Shaping a nanobody against a Hymenobacter lipocalin-like protein

The target, a lipocalin-like domain-containing protein from Hymenobacter (possibly a single domain of it): MPRTIYLFLLSLLVFCSACKKEKEEAKPAPALEGRWEYKSTTEYTYDANGKVVSQKESVNPDPYHMDITTTTLTYIDARTNQPESYPSNIKREGDILYFLPGTSTKGQILNLTEHTLTLRYDNRWGNPGAALLYAFDEHYVR

The starting binder, a 113-residue nanobody: QVQLQESGGGLVQPGGSLRLSCAASGTFSYPRRFGWYRQAPGKERELVASITPPGSTNYAESVEGRFTISRDNVKNTLYLQMNSLKPEDTAMYYCRDRDTDSWGQGTQVTVSS

A model of the two together, with the target as the first chain:
Amino acid sequence: MPRTIYLFLLSLLVFCSACKKEKEEAKPAPALEGRWEYKSTTEYTYDANGKVVSQKESVNPDPYHMDITTTTLTYIDARTNQPESYPSNIKREGDILYFLPGTSTKGQILNLTEHTLTLRYDNRWGNPGAALLYAFDEHYVR
Amino acid sequence: QVQLQESGGGLVQPGGSLRLSCAASGTFSYPRRFGWYRQAPGKERELVASITPPGSTNYAESVEGRFTISRDNVKNTLYLQMNSLKPEDTAMYYCRDRDTDSWGQGTQVTVSS
């Protein structure tokens, strides 16, 4: 009699452990929102067949931050802490960041961690009929 | 190093239109953070219009609805279409590439009756 009760309790605990393993979605994704420090750009150019024909790293000599809220993106002069531009209105859908109004102007979030962000743009976003000529990845940290 | 050359300024009557161009002499493999600025005599230089790398545009309140910034990424040329010009739009107009902190030499716009 006591062995049968303990076996059922052990079975329930095992099932509860298995159920807990299925709940591994609780970890929050890193926030896109915040101040990002620009570090570098990786620039790509392409041939007519879409093959990369050059890749180079470049660094903007005018230091800046990118301030992202849920609805805006603003470039900030890092020397003065003043906006370099008026805010752009934005909308995020998954890994795509739209610049409003409309959906033709956008960038792709290639990497987002607690401390790093990579945004990709290319010449076809907003003009899908264009031949691929260039792309660039902007690398940010915080 | 990037060199920027503005053109298209001139004398125009109130209500008139001008189209400014800014040609980049260098080669870019991607669109830049560009802006048009203006400076009237005795005033500080002010941002008029900006365009982001993906092509989003923003305007000073004083010009919104009258001015349109655009960019030709193949020609590496920035444009400012200015409609319904007013005497208060009289200024030296500059293009700027924020990614290299480069300025053009400017083009004068004079709106006078």

The site spans target strands bearing the aromatic residues Y64, Y75, F99, Y121, Y134 and F136, and loops bearing D62, E84 and Y86. The nanobody meets it with its binding loops, CDR1 to CDR3, and some framework. Numbering is sequential along each chain, with no antibody scheme, and every mutation is in the binder. None of these binders has been made or assayed, so all structures and outcomes are predictions.

Problem 1. What do G55Y in CDR2 and D99E in CDR3 do to the starting design?

Solution. Predicted affinity is far lower. Binder G55 only grazes target T105, and binder D99 hydrogen-bonds to target N60; the variant has no reliable pose. A ring in place of glycine could crowd the loop, or the longer acid could fit poorly, but this round cannot separate them. The start remains the running best.

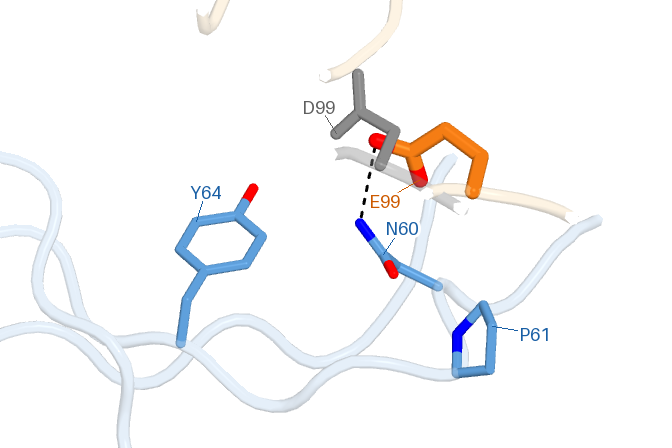
D99E near target N60, P61 and Y64, with the old side chain gray, the new one orange and target residues blue. The close-ups each come from a single predicted structure, whose polar contacts are dashed; the description keeps to bonds found in a majority of the models.

Problem 2. How does the pair S29F and Y30F, both in CDR1, compare?

Solution. Predicted affinity is about unchanged. Binder S29 hydrogen-bonds to target E43, whereas F29 finds no lasting partner. The pose shifts, and binder residue 30 moves from target T41, E43 and F136 to Y121, D122 and W125. Binder R32 gains a salt bridge to target E43, while binder P53 and P54 lose some aromatic packing. Gains and losses seem to cancel, and neither mutation is kept.

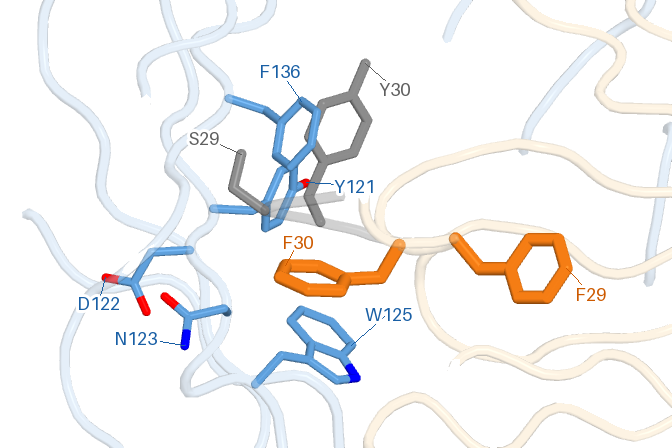
S29F and Y30F with target Y121, D122, W125 and F136, the old binder laid onto the new pose.

Problem 3. What follows from P31A in CDR1 together with R98F in CDR3?

Solution. The calculation favors the pair, and it becomes the running best. Binder A31 keeps the proline's contact with target F136 but not with Y134. Binder F98 still lies against target E84, giving up the arginine's salt bridges to D62, D77 and E84. Binder R96 now pairs with target D77 and E84, and the backbone of binder D99 hydrogen-bonds to that of target D62. Perhaps R96 can serve this acidic patch without a neighboring arginine, though neither mutation can be credited alone.

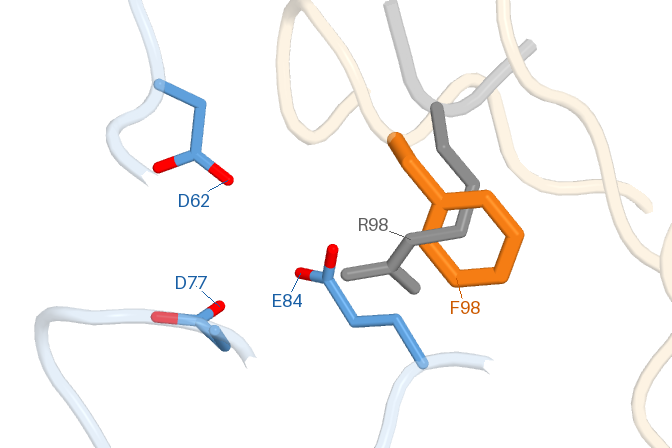
R98F beside target D62, D77 and E84.

Problem 4. How does Y59I, in CDR2, fare?

Solution. It is strongly disfavored by the calculation and is dropped. Binder Y59 hardly reaches target Y86, yet the isoleucine variant cannot be placed with confidence. So faint a contact does not explain the loss; the tyrosine may support the nanobody's own structure.

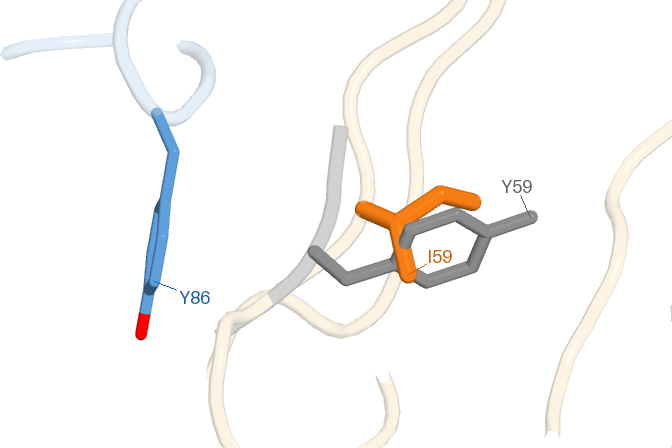
Y59I next to target Y86.

Problem 5. What does Y30F do by itself in CDR1?

Solution. Predicted affinity is lower, so the tyrosine stays. Either ring rests on target Y134 and F136. The losses lie elsewhere: binder N58 loses its hydrogen bond to the target Y86 backbone, and binder R96 its salt bridge to target D77. Removing the hydroxyl may subtly alter how the binder sits, but the local contacts do not show why.

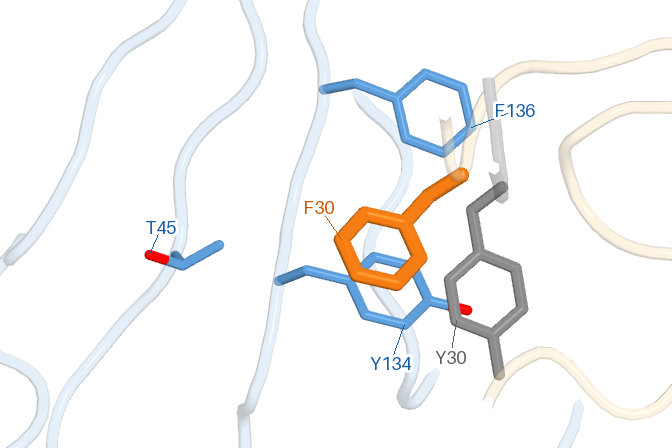
Y30F with target T45, Y134 and F136.

Problem 6. What is the effect of S56H in CDR2?

Solution. The calculation has no real preference. Binder S56 touches target F99; histidine keeps that contact, reaches target T105 and S88, and hydrogen-bonds to S88. Meanwhile binder Y30 comes away from target F136, which may offset the gain. The running best keeps serine.

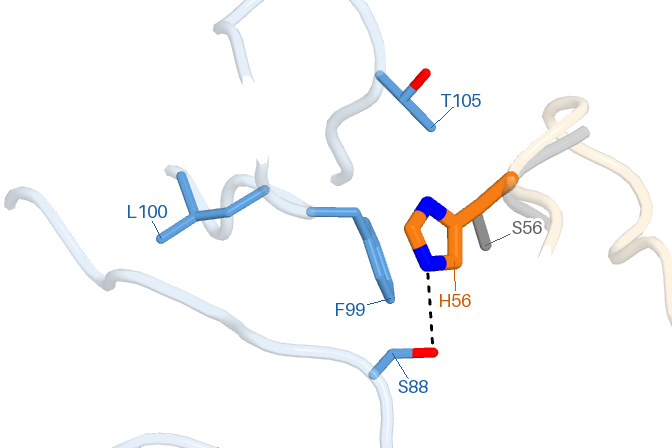
S56H among target S88, F99, L100 and T105.

Problem 7. What happens with N58K in CDR2?

Solution. Predicted affinity falls sharply, and lysine is not adopted. Binder N58 lies against target Y86 and hydrogen-bonds to its backbone, while the variant yields no dependable pose. A long, charged side chain probably suits this close approach to the target loop poorly.

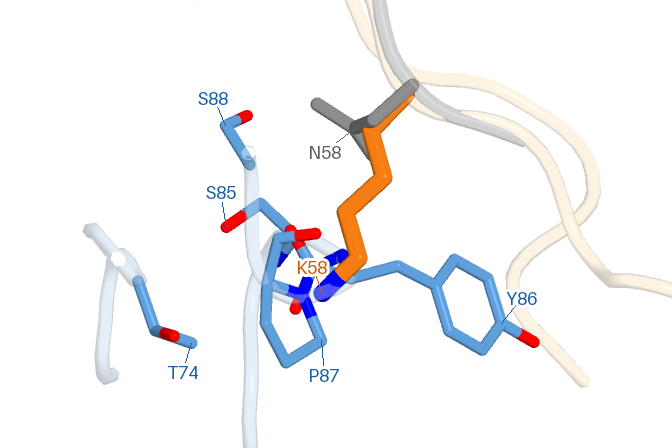
N58K laid onto the earlier pose, near target S85, Y86, P87 and S88.

Problem 8. How does the design respond to P54S in CDR2?

Solution. The calculation disfavors it, so proline remains. Both residues contact target Y121. Binder Y30 gains a backbone hydrogen bond to target E43, but binder R96 loses its salt bridge to target D77. Proline restricts the backbone and offers a nonpolar ring, so serine may leave the loop looser and less suited to an aromatic surface.

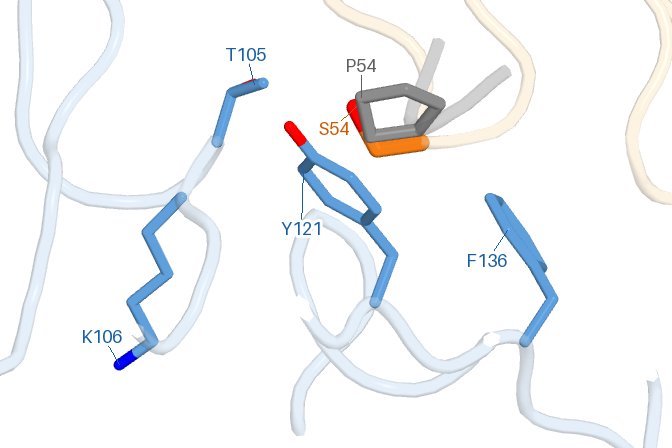
P54S with target T105, K106, Y121 and F136.

Problem 9. What about P53Y, also in CDR2?

Solution. Predicted affinity is much lower, and the running best stands. Binder P53 sits against target F136; with tyrosine, no trustworthy pose emerges. The larger ring may not fit, or the turn may depend on proline's rigidity.

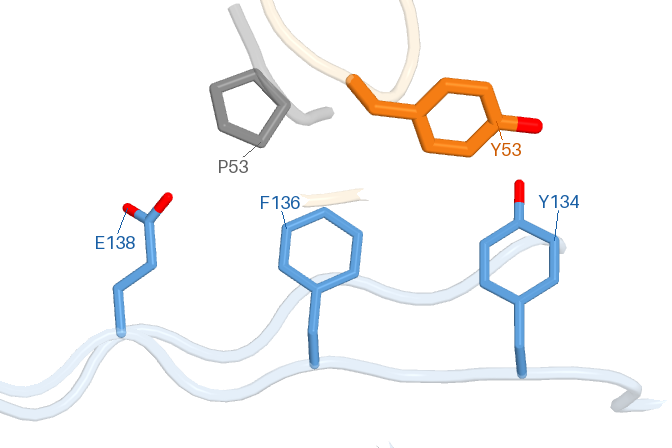
P53Y laid onto the earlier pose, near target Y134, F136 and E138.

Problem 10. How does N58T in CDR2 compare?

Solution. Predicted affinity is higher, and T58 joins the running best. Threonine preserves asparagine's packing on target Y86 and the hydrogen bond to its backbone, and adds contact with target S88. Binder S50 also settles against target S85. Taken with the lysine round, this suggests a place for a short, neutral hydrogen-bonding residue, with threonine's methyl group adding a little packing.

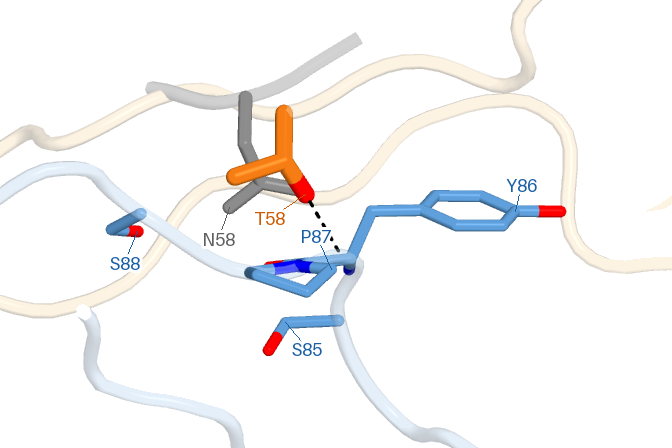
N58T beside target S85, Y86, P87 and S88.

Problem 11. What does S29L do in CDR1?

Solution. The calculation disfavors it heavily, and serine is retained. Leucine cannot make the hydrogen bond from binder S29 to target E43, and the pose becomes uncertain. That bond probably helps hold this arrangement. Phenylalanine was tolerated here in round 2, but alongside Y30F and in a shifted pose.

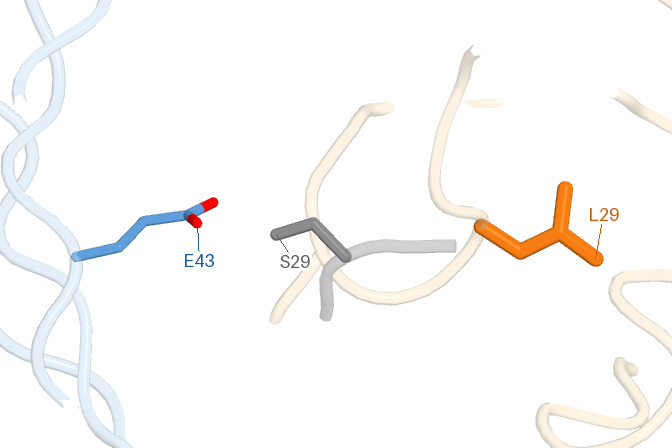
S29L laid onto the earlier pose, beside target E43.

Problem 12. What comes of R96Q in CDR3?

Solution. Predicted affinity is far lower, so arginine stays. Binder R96 forms salt bridges with target D77 and E84, despite the like charge of target R79 nearby. Neutral glutamine holds no consistent contact, and the pose moves. Attraction to the acids apparently outweighs the repulsion.

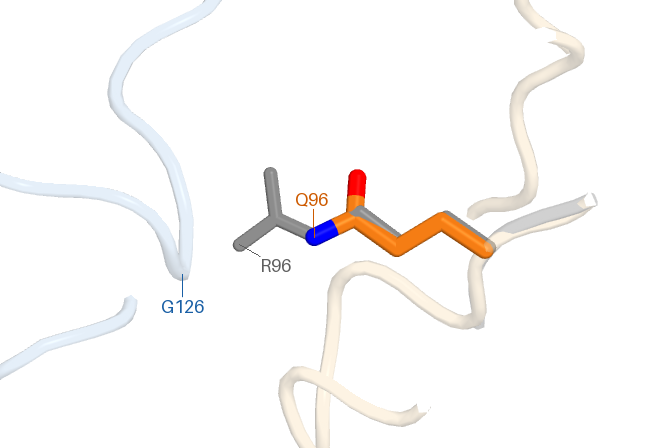
R96Q with target G126, the old binder laid onto the new pose.

Problem 13. How does R33F in CDR1 fare?

Solution. It is strongly disfavored by the calculation and is set aside. Binder R33 lies against target Y64 and Y75 and forms a salt bridge with E84. The variant has no reliable pose. Phenylalanine could in principle pack against tyrosines, but it lacks the charge and flexible reach that this spot seems to need.

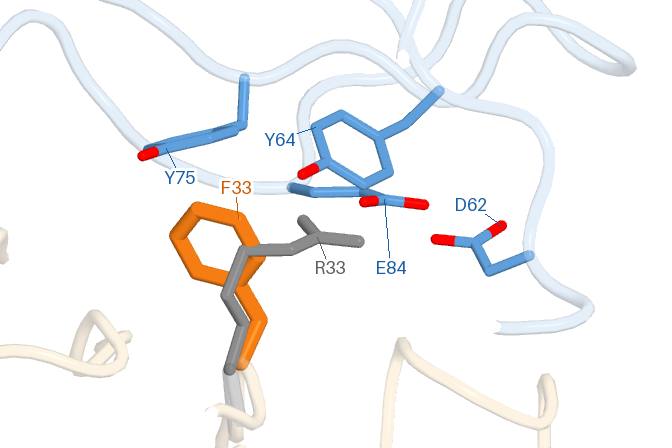
R33F laid onto the earlier pose, among target D62, Y64, Y75 and E84.

Problem 14. What is the effect of P54D in CDR2?

Solution. Predicted affinity drops steeply, and the running best is unchanged. In that design, binder P54 nestles among target F99, T105, K106, Y121 and W125. Aspartate leaves the placement unresolved. Partly burying a charge among these rings is probably costly even with a lysine near, which fits the milder penalty for neutral serine.

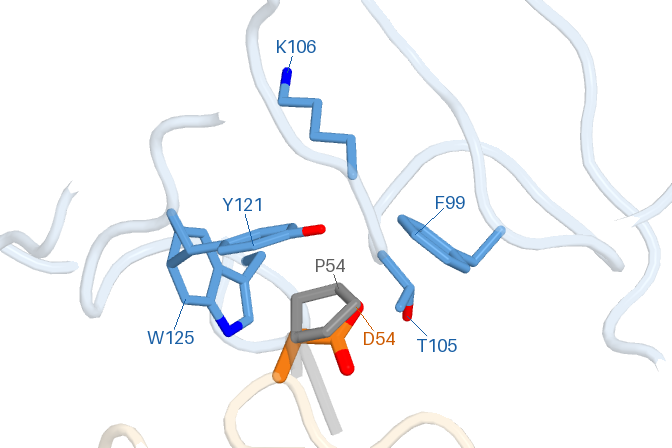
P54D laid onto the earlier pose, among target F99, T105, K106, Y121 and W125.

Problem 15. What happens with R33S in CDR1?

Solution. Predicted affinity is much lower, and R33 is kept. Serine is too short to replace arginine's packing on target Y64 and Y75 and cannot form its salt bridge to E84; no convincing pose results. With a large and a small neutral residue both faring poorly, length and positive charge probably matter together.

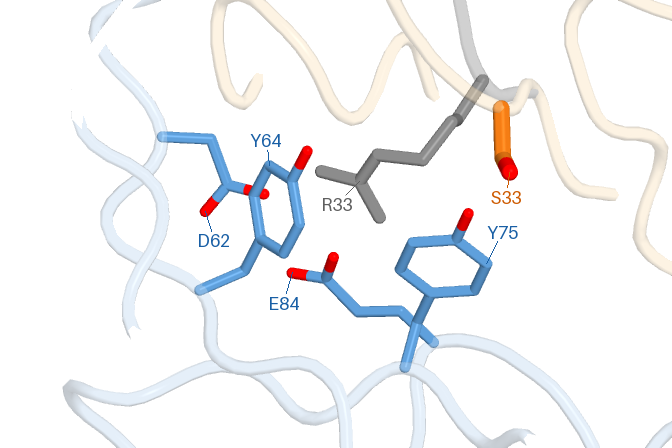
R33S laid onto the earlier pose, with target D62, Y64, Y75 and E84.

Problem 16. How do A31L in CDR1 and P54S in CDR2 behave together?

Solution. The calculation strongly disfavors the pair, and neither is carried forward. Binder A31 touches target F136, and binder P54 fills the patch around target Y121, but the variant cannot be confidently positioned. P54S alone cost less in round 8, hinting that leucine adds crowding. That round used an earlier design, so the blame remains uncertain.

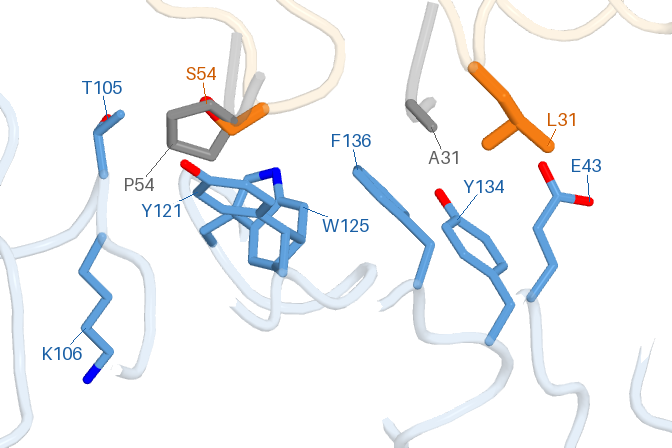
A31L and P54S laid onto the earlier pose, with target E43, T105, Y121, Y134 and F136.

Problem 17. What does D99Y do in CDR3?

Solution. It is favored by the calculation and becomes the running best. Binder D99 touches target N60. Tyrosine instead lies along target S58 and P61 and hydrogen-bonds to the V59 backbone, while its own backbone bonds to that of target D62. Binder A31 also gains contact with target E43. A broad ring with a polar tip plausibly suits this loop, and it removes a negative charge near target D62.

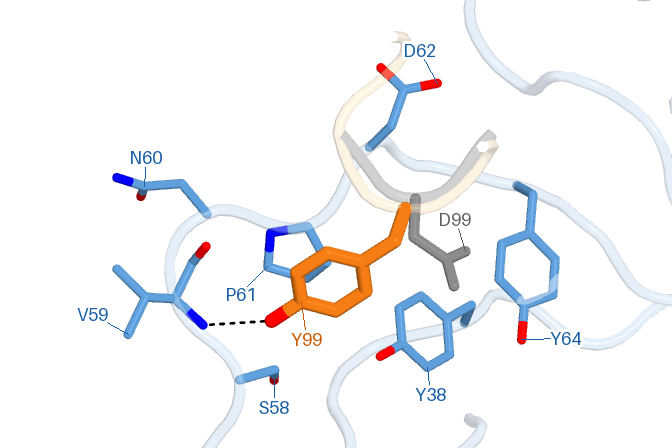
D99Y along target S58, V59, N60, P61 and D62.

The best design overall carries P31A, N58T, R98F and D99Y. Its predicted affinity is far higher than the start's, and its interface is modelled with confidence.

Its sequence: QVQLQESGGGLVQPGGSLRLSCAASGTFSYARRFGWYRQAPGKERELVASITPPGSTTYAESVEGRFTISRDNVKNTLYLQMNSLKPEDTAMYYCRDFYTDSWGQGTQVTVSS

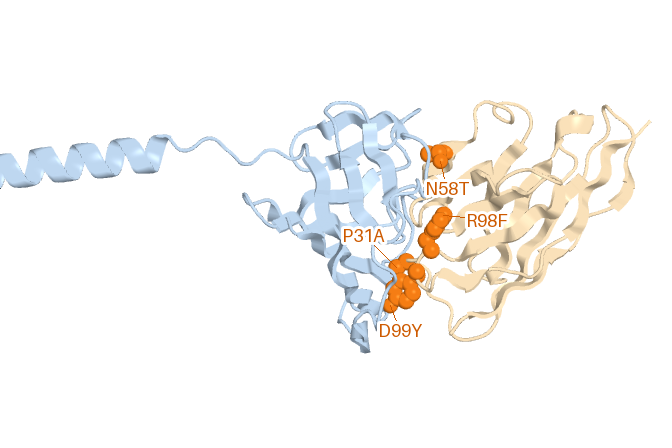
The whole final complex, with the target pale blue, the binder pale orange and side chains that differ from the start as orange spheres.

What does this target want? The predictions favor arginine at binder positions 33 and 96, the first spanning target Y64, Y75 and E84, the second pairing with D77 and E84. On the aromatic surface they favor binder P53 against target F136, binder P54 against target Y121, and binder Y30 against target Y134. Binder S29 supplies a small hydrogen-bonding partner for target E43.

At the target's loops, the predictions favor threonine at binder 58 for the Y86 backbone and tyrosine at binder 99 for the stretch from S58 to D62. Binder A31 and F98 are favored as a pair, and binder 56 accepts serine or histidine.

The calculations argue against neutralizing binder R33 or R96, replacing the CDR2 prolines, or putting leucine at binder 29 or lysine at 58. They also favor leaving binder Y59 in place, even though it scarcely meets the target.